# Mutating a minibinder against a Tll0287-like domain

An arginine sits on a strand within a mostly helical binding site, offering a positive charge near a stretch of nonpolar surface. It belongs to the target, a Tll0287-like domain-containing protein from Gammaproteobacteria.

Target sequence: MRLVSFALLAALSGSTLAAPDLQKLSAEGAALIPPFQQHLLDTVKSALQDGGPAQAVAACQSLAPQIAAQHSAAPWQVGRTALKVRNPDNVPDAWERRVLEQFAARIAAGEPVAEVRHAEVVDGEFRLMKAIPTGEPCLACHGSAIKPELAAVIDQRYPADQARGFALGELRGAFSLRRPLDAQ

Starting minibinder, 92 residues: QTNEEILKEILVDLFEKMVYIMLNHFIGFEDAVFFGLNNYLDVFDADDPSEAFDELIEDHEELKANYPSSADMYAQMLEVLQEKKDEWEASQ

In silico complex, binder last:
Amino acid sequence: MRLVSFALLAALSGSTLAAPDLQKLSAEGAALIPPFQQHLLDTVKSALQDGGPAQAVAACQSLAPQIAAQHSAAPWQVGRTALKVRNPDNVPDAWERRVLEQFAARIAAGEPVAEVRHAEVVDGEFRLMKAIPTGEPCLACHGSAIKPELAAVIDQRYPADQARGFALGELRGAFSLRRPLDAQ
Amino acid sequence: QTNEEILKEILVDLFEKMVYIMLNHFIGFEDAVFFGLNNYLDVFDADDPSEAFDELIEDHEELKANYPSSADMYAQMLEVLQEKKDEWEASQ
């Protein structure tokens, strides 16, 4: 008698869990992005009102991880990542790096950036990534046309900044969201 | 309320609207902020804000013409730039 077949059936008592609905989970995850971005914008706007452009840059750089944490309501975690980072807190993990490399290849092959996303179940977690492109406005802070007073703030804050010299249409980074599948 | 205070209020609203437009067109948050701050500084530091608004409008019209895939984004930005220019001029 093959005990392995019986033990596998018992170990796979996954009959207590439905297969994940990746479309529903993707929609749930994607719905977290607009409130997160609005909160970032409100924070930077307030800093601009209170202390001008230099304070707005400082808020943009220092408060994003804190706001990401506030929008990481259980069971979800919300963040951003990139292959070339300005903020070292955005360095990708191994899975994120592979997805970012795939995104860069898809964009280079002509896939519209608005359609570049990836959802996958990894080690009992649902993970979702959504590409962020380098558009024409991105050249203001990553190209040669950075205003000197803004460049000085970046250089002081991020001495290891790698987020320079992006070409138009190049992958800037991605939103990275995850949640455990065993959450009730 | 001083002219500087009026201009600052107009430019903070311009900044917010421009960043919102860019986020809706999939521009990354930091990139949208720096572009918005460049526009803010171009007008705030200018001797003549109306002339600075005209220069921004001309620049965005050129971007709209040169980048058809982003034309809807720049059209929305141009509407906001004209609105804020008119608001400034009405305050004078």

Nothing here is measured: all structures and effects on binding are a model's predictions.

The binder meets the target mainly through its first two helices. Each step mutates the reference, meaning the best design so far, which at first is the starting design. Mutations always refer to the binder.

## Step 1: F26E and F34D

What happens when two phenylalanines become acids?

Prediction: F26E with F34D is expected to destabilize the complex greatly. In the reference, the binder's loop residue Phe26 touches target Ala114, while Phe34 on helix 2 nestles among target Val57, Cys141, Leu150 and Ile154. The variant cannot be placed reliably. Burying a charge in that nonpolar patch is a likely cost, though F26E may contribute.

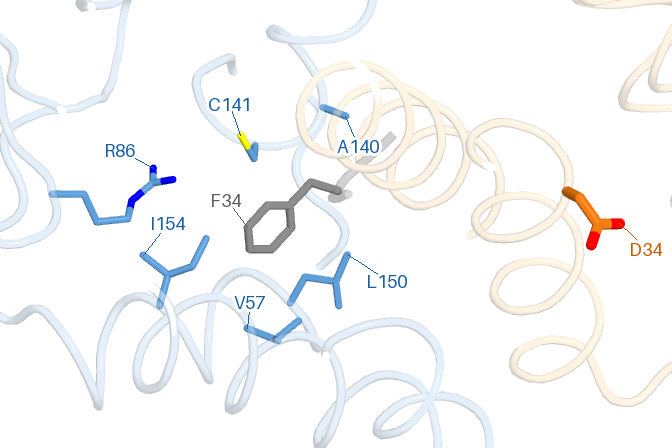
F34D overlaid on the reference pose near target Val57, Cys141, Leu150 and Ile154, with the old side chain gray, the new orange and target residues blue. Only one of the repeated predictions is pictured each time, with dashes for its possible hydrogen bonds; the discussion ignores those that don't recur across predictions.

## Step 2: E16L and Y74F

What does removing a charge and a hydroxyl do?

Prediction: Together, E16L and Y74F are predicted to destabilize the complex. On binder helix 1, Leu16 still lies against target Leu41 and Lys45, but cannot form the glutamate's salt bridge to that lysine. Phe74 on helix 4 makes fuller contact with target Pro137. The lost bridge may outweigh both this gain and the relief of repulsion from target Asp42.

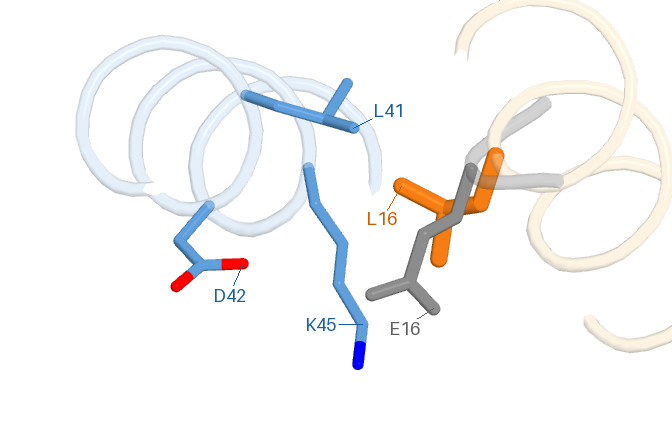
E16L beside target Leu41, Asp42 and Lys45.

## Step 3: F29Q and E30W

Can an aromatic ring move one position along helix 2?

Prediction: Severe destabilization is computed for F29Q with E30W. Binder Phe29 ordinarily rests on target Leu40, Leu41, Val44 and Cys60, and Glu30 pairs with target Arg172. No dependable arrangement emerges for the variant. Presumably glutamine suits the nonpolar surface poorly, and tryptophan cannot replace the ion pair.

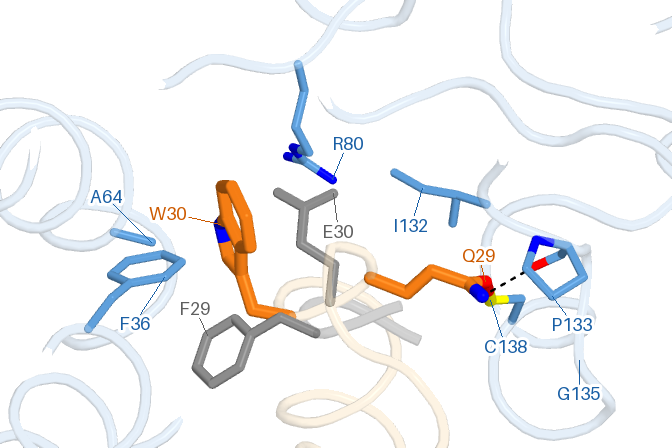
F29Q and E30W with target Phe36, Arg80, Ile132 and Cys138.

## Step 4: V33Y and Y67N

How does adding one tyrosine while removing another play out?

Prediction: V33Y and Y67N are predicted to stabilize the complex, and both enter the reference. On binder helix 2, Tyr33 keeps the valine's contacts with target Val44 and Cys60 and also reaches Val57. The binder's loop residue Asn67 stays against target Glu136 but gives up Leu168, and binder Glu30 gains a salt bridge to target Arg86. The ring's longer reach plausibly helps, although neither mutation is tested alone.

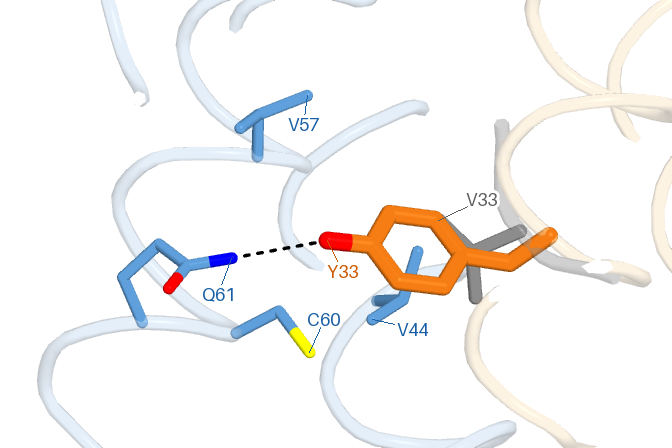
V33Y among target Val44, Val57, Cys60 and Gln61.

## Step 5: V12L and V19L

What follows from lengthening two valines on helix 1?

Prediction: V12L plus V19L strongly destabilizes the modelled complex. Binder Leu12 retains target Leu48 and Gln49 but loses Lys45, while Leu19 still meets target Leu41. On helix 2, Phe34 parts from target Leu150, and Leu37 from target Ala56. The extra bulk may shift how both helices sit, though these modest changes hardly explain so large an effect.

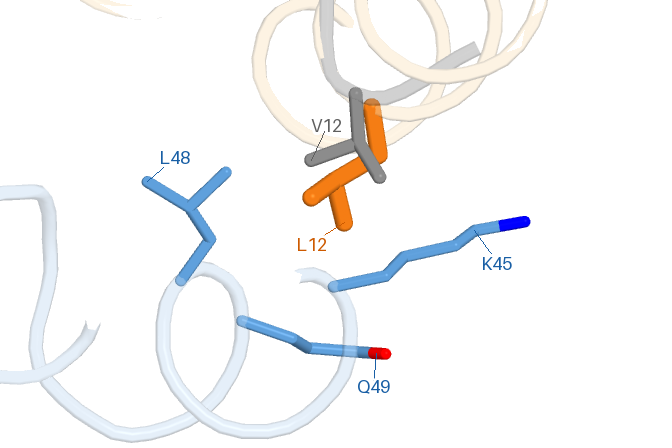
V12L next to target Lys45, Leu48 and Gln49.

## Step 6: Y20R and G28D

Do new charges matter at two positions that only graze the target?

Prediction: Y20R with G28D leaves computed stability about the same, so neither is kept. Arg20 on binder helix 1 leans on target Leu41. In the following loop, Asp28 touches target Ile132 and forms salt bridges with Arg80 and Arg172. The added contacts bring no net benefit, perhaps because stripping water from charged groups offsets them.

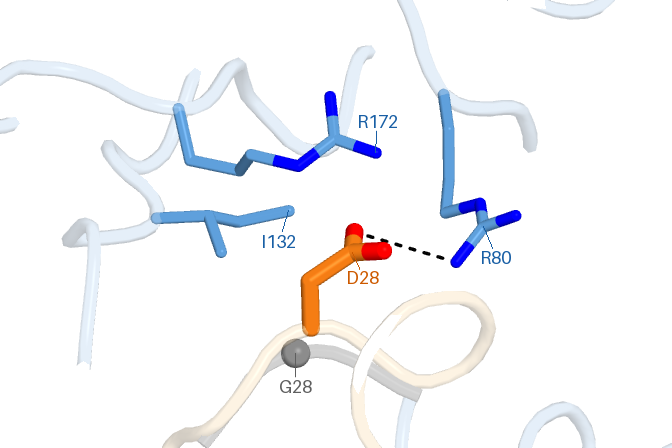
G28D with target Arg80, Ile132 and Arg172.

## Step 7: F34Y and L41P

How does helix 2 respond to a hydroxyl and a proline?

Prediction: F34Y and L41P are expected to destabilize the complex sharply. In the reference, binder Phe34 contacts target Val57, Leu150 and Ile154, and binder Leu41 contacts target Pro53, Lys147, Glu149 and Leu150. The variant's placement is uncertain. Proline, lacking a backbone amide hydrogen, may disrupt the helix, and the hydroxyl may be unwelcome among nonpolar neighbours.

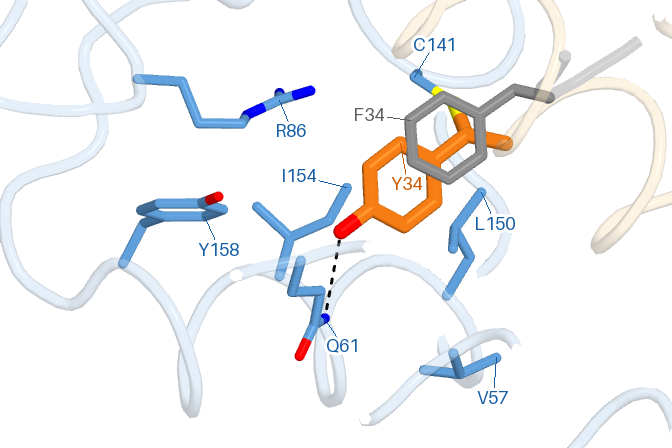
F34Y amid target Val57, Cys141, Leu150 and Ile154.

## Step 8: Y20K and Y33V

What if position 20 takes a lysine and position 33 returns to valine?

Prediction: The model has Y20K with Y33V destabilizing the complex. Binder Lys20 gains contact with target Leu41, while Val33 keeps target Val44 and Cys60 but falls short of Val57. This mirrors step 4 and suggests that the tyrosine is useful, without ruling out a cost from lysine.

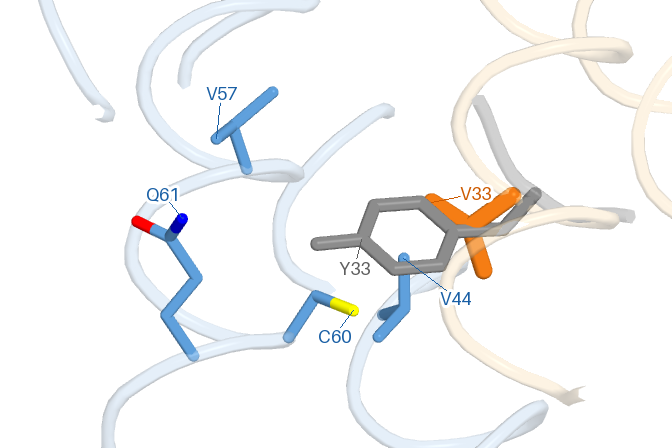
Y33V near target Val44, Val57 and Cys60.

## Step 9: Y33V and S70A

How does the same reversal fare with another partner?

Prediction: Y33V with S70A is also predicted to destabilize the complex. Binder Val33 now touches only target Val44. In a binder loop, Ala70 lies against target Glu136 but lacks the serine's hydrogen bond to it, and binder Glu30 loses its bridge to target Arg86. New contacts with target Leu139 apparently do not compensate.

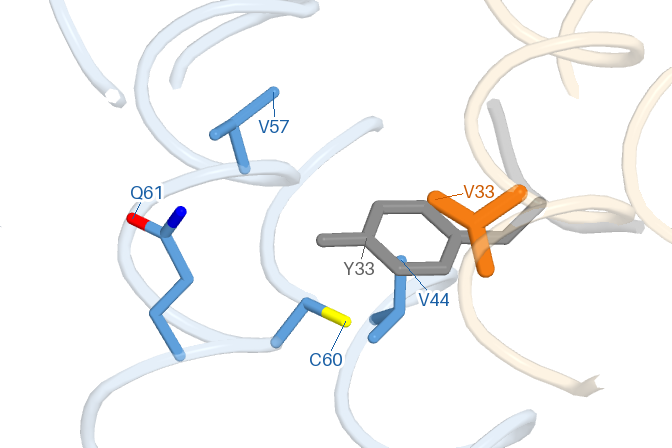
Y33V shown with target Val44, Val57, Cys60 and Gln61.

## Step 10: F35W and N67R

What do larger side chains do opposite target Glu136 and Pro137?

Prediction: A large loss of stability is computed for F35W with N67R. Beforehand, Phe35 on binder helix 2 sits on target Pro137, and Asn67 on target Glu136. The variant has no trustworthy bound structure, so the cause is unclear. Tryptophan may be too bulky, whatever attraction arginine has for the glutamate.

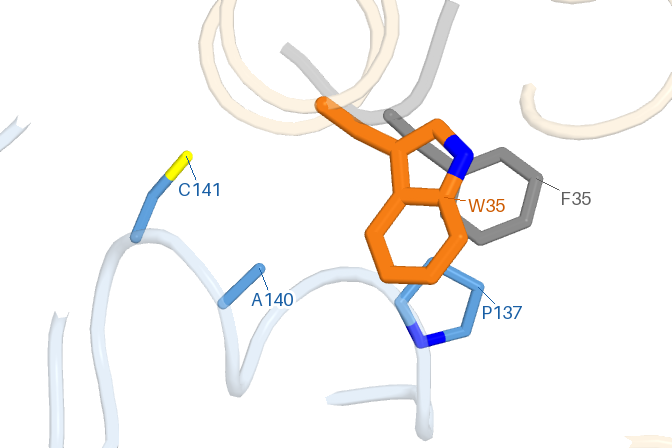
F35W alongside target Pro137, Ala140 and Cys141.

## Step 11: Y40I and L41A

What comes of smaller side chains late in helix 2?

Prediction: Y40I and L41A are predicted to destabilize the complex greatly. Binder Ile40 keeps target Leu48 but loses Pro53, and Ala41 keeps target Pro53 and Lys147 but loses Glu149 and Leu150. Further away, binder Phe29 separates from target Val44, and Tyr33 from target Val57. Trimming this end seems to loosen packing along the helix.

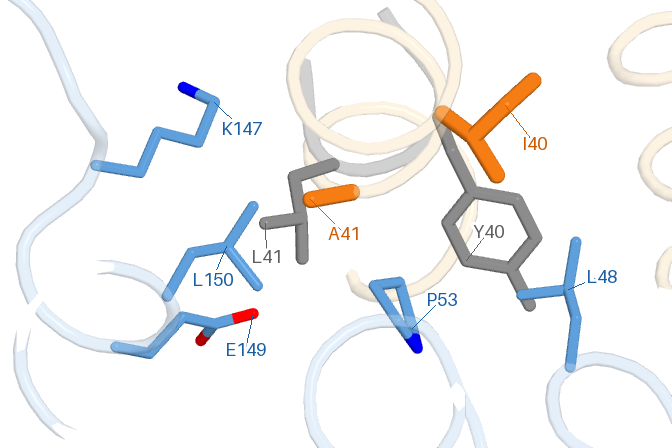
Y40I and L41A with target Leu48, Pro53, Lys147, Glu149 and Leu150.

## Step 12: L41F and N67K

How do a ring at binder position 41 and a lysine at 67 compare with the reference?

Prediction: L41F with N67K destabilizes the modelled complex. Binder Phe41 holds on to target Pro53, Lys147 and Glu149 but misses Leu150. Binder Lys67 touches target Glu136 without forming a salt bridge, and the bridge from Glu30 to target Arg86 disappears. A flat ring may fit less well than branched leucine, but either mutation could be responsible.

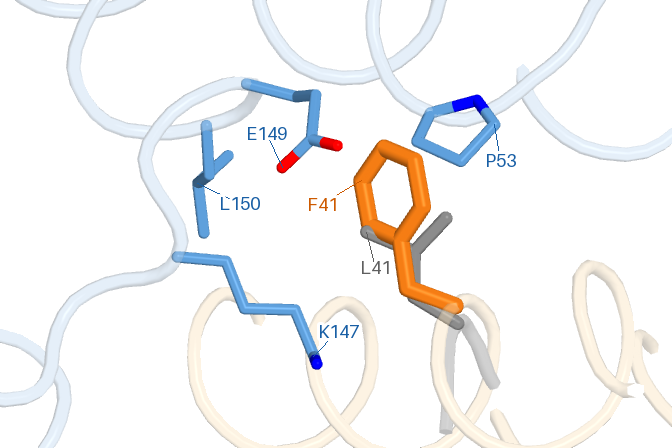
L41F beside target Pro53, Lys147, Glu149 and Leu150.

## Step 13: D31T and L41F

What if that ring accompanies a neutral residue at position 31?

Prediction: D31T with L41F is expected to destabilize the complex severely. In the reference, Asp31 on binder helix 2 touches target Cys138 and pairs with Arg172. The model cannot settle on a position for the variant. Because L41F appears with a milder penalty in step 12, losing the aspartate probably adds to the damage.

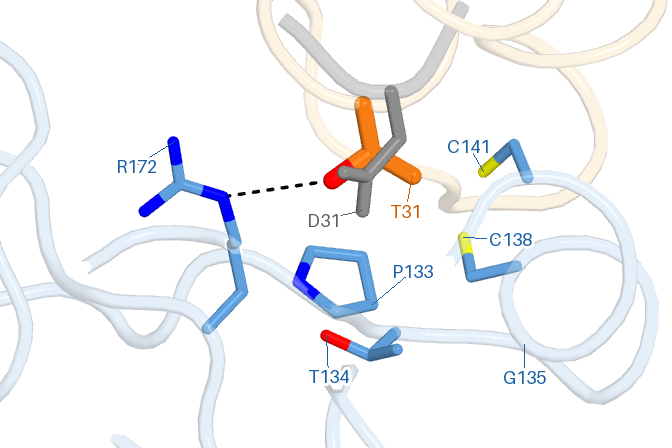
D31T near target Cys138, Cys141 and Arg172.

## Step 14: D31R and N38Y

What is the effect of a charge reversal plus a new aromatic on helix 2?

Prediction: D31R and N38Y are computed to be strongly destabilizing. Arginine replaces the acid that pairs with target Arg172, while tyrosine replaces binder Asn38, which hydrogen-bonds to the backbone of target Ala145 and touches Lys147. The new contacts cannot be modelled reliably, but charge repulsion and a lost hydrogen bond are reasonable suspects.

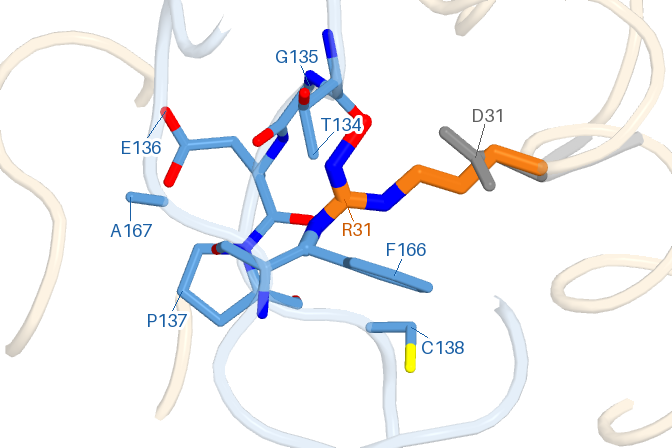
D31R with target Gly135, Glu136, Pro137, Cys138 and Phe166.

## Step 15: Y20F and G28W

What happens with nonpolar rings at positions 20 and 28?

Prediction: Y20F and G28W are predicted to stabilize the complex, and both join the reference. Where glycine only brushes the surface, binder Trp28 spreads across target Arg80, Ile132, Arg172 and Gly173. Binder Phe20 meets target Leu41, and target Arg86 switches its salt bridge from binder Glu30 to Asp31. A broad ring may suit these strands better than the aspartate of step 6, since it can lie against arginines and isoleucine alike. Its share cannot be separated from that of Y20F.

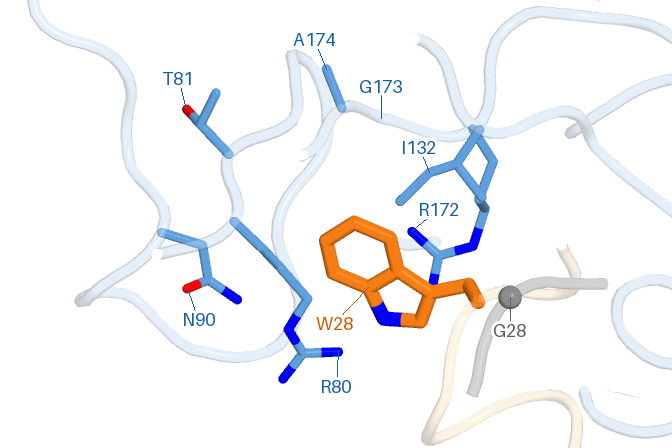
G28W with target Arg80, Ile132, Arg172 and Gly173.

## The resulting design

The best design overall comes from step 15. It carries Y20F, G28W, V33Y and Y67N, and is predicted to form a far more stable complex than the starting design, with a confidently modelled interface.

Final sequence: QTNEEILKEILVDLFEKMVFIMLNHFIWFEDAYFFGLNNYLDVFDADDPSEAFDELIEDHEELKANNPSSADMYAQMLEVLQEKKDEWEASQ

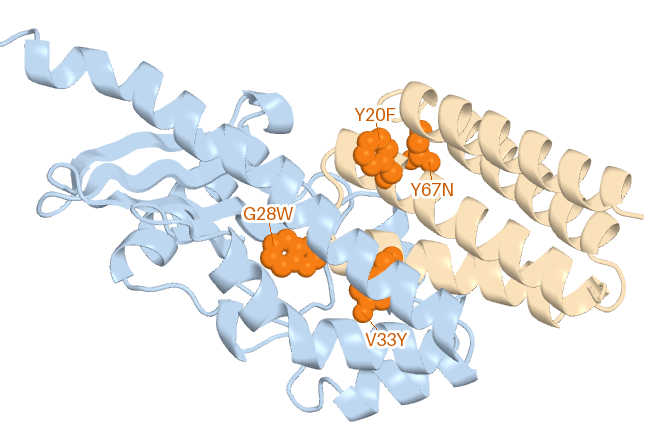
The whole final complex, with the target pale blue, the binder pale orange and side chains that differ from the start as orange spheres.

## What this target wants from a binder

The predictions favor a closely fitted nonpolar face on binder helix 2: phenylalanines at 29, 34 and 35, tyrosines at 33 and 40, and leucine at 41. They also favor Trp28 over the target's strands, together with Phe20, and compact valines at 12 and 19. Since mutations come in pairs, each single-position preference is an inference.

Among polar binder residues, the favored designs keep Asp31 near target Arg172, Glu30 near the target's arginines and Glu16 opposite target Lys45. They also retain hydrogen bonds from Asn38 to the target backbone and from Ser70 to target Glu136.

The predictions argue against polar groups at binder positions 29 and 34, a neutral or positive residue at 31, and proline in helix 2. Size matters in both directions: they disfavor enlarging 12, 19 or 35, and shrinking 33, 40 or 41.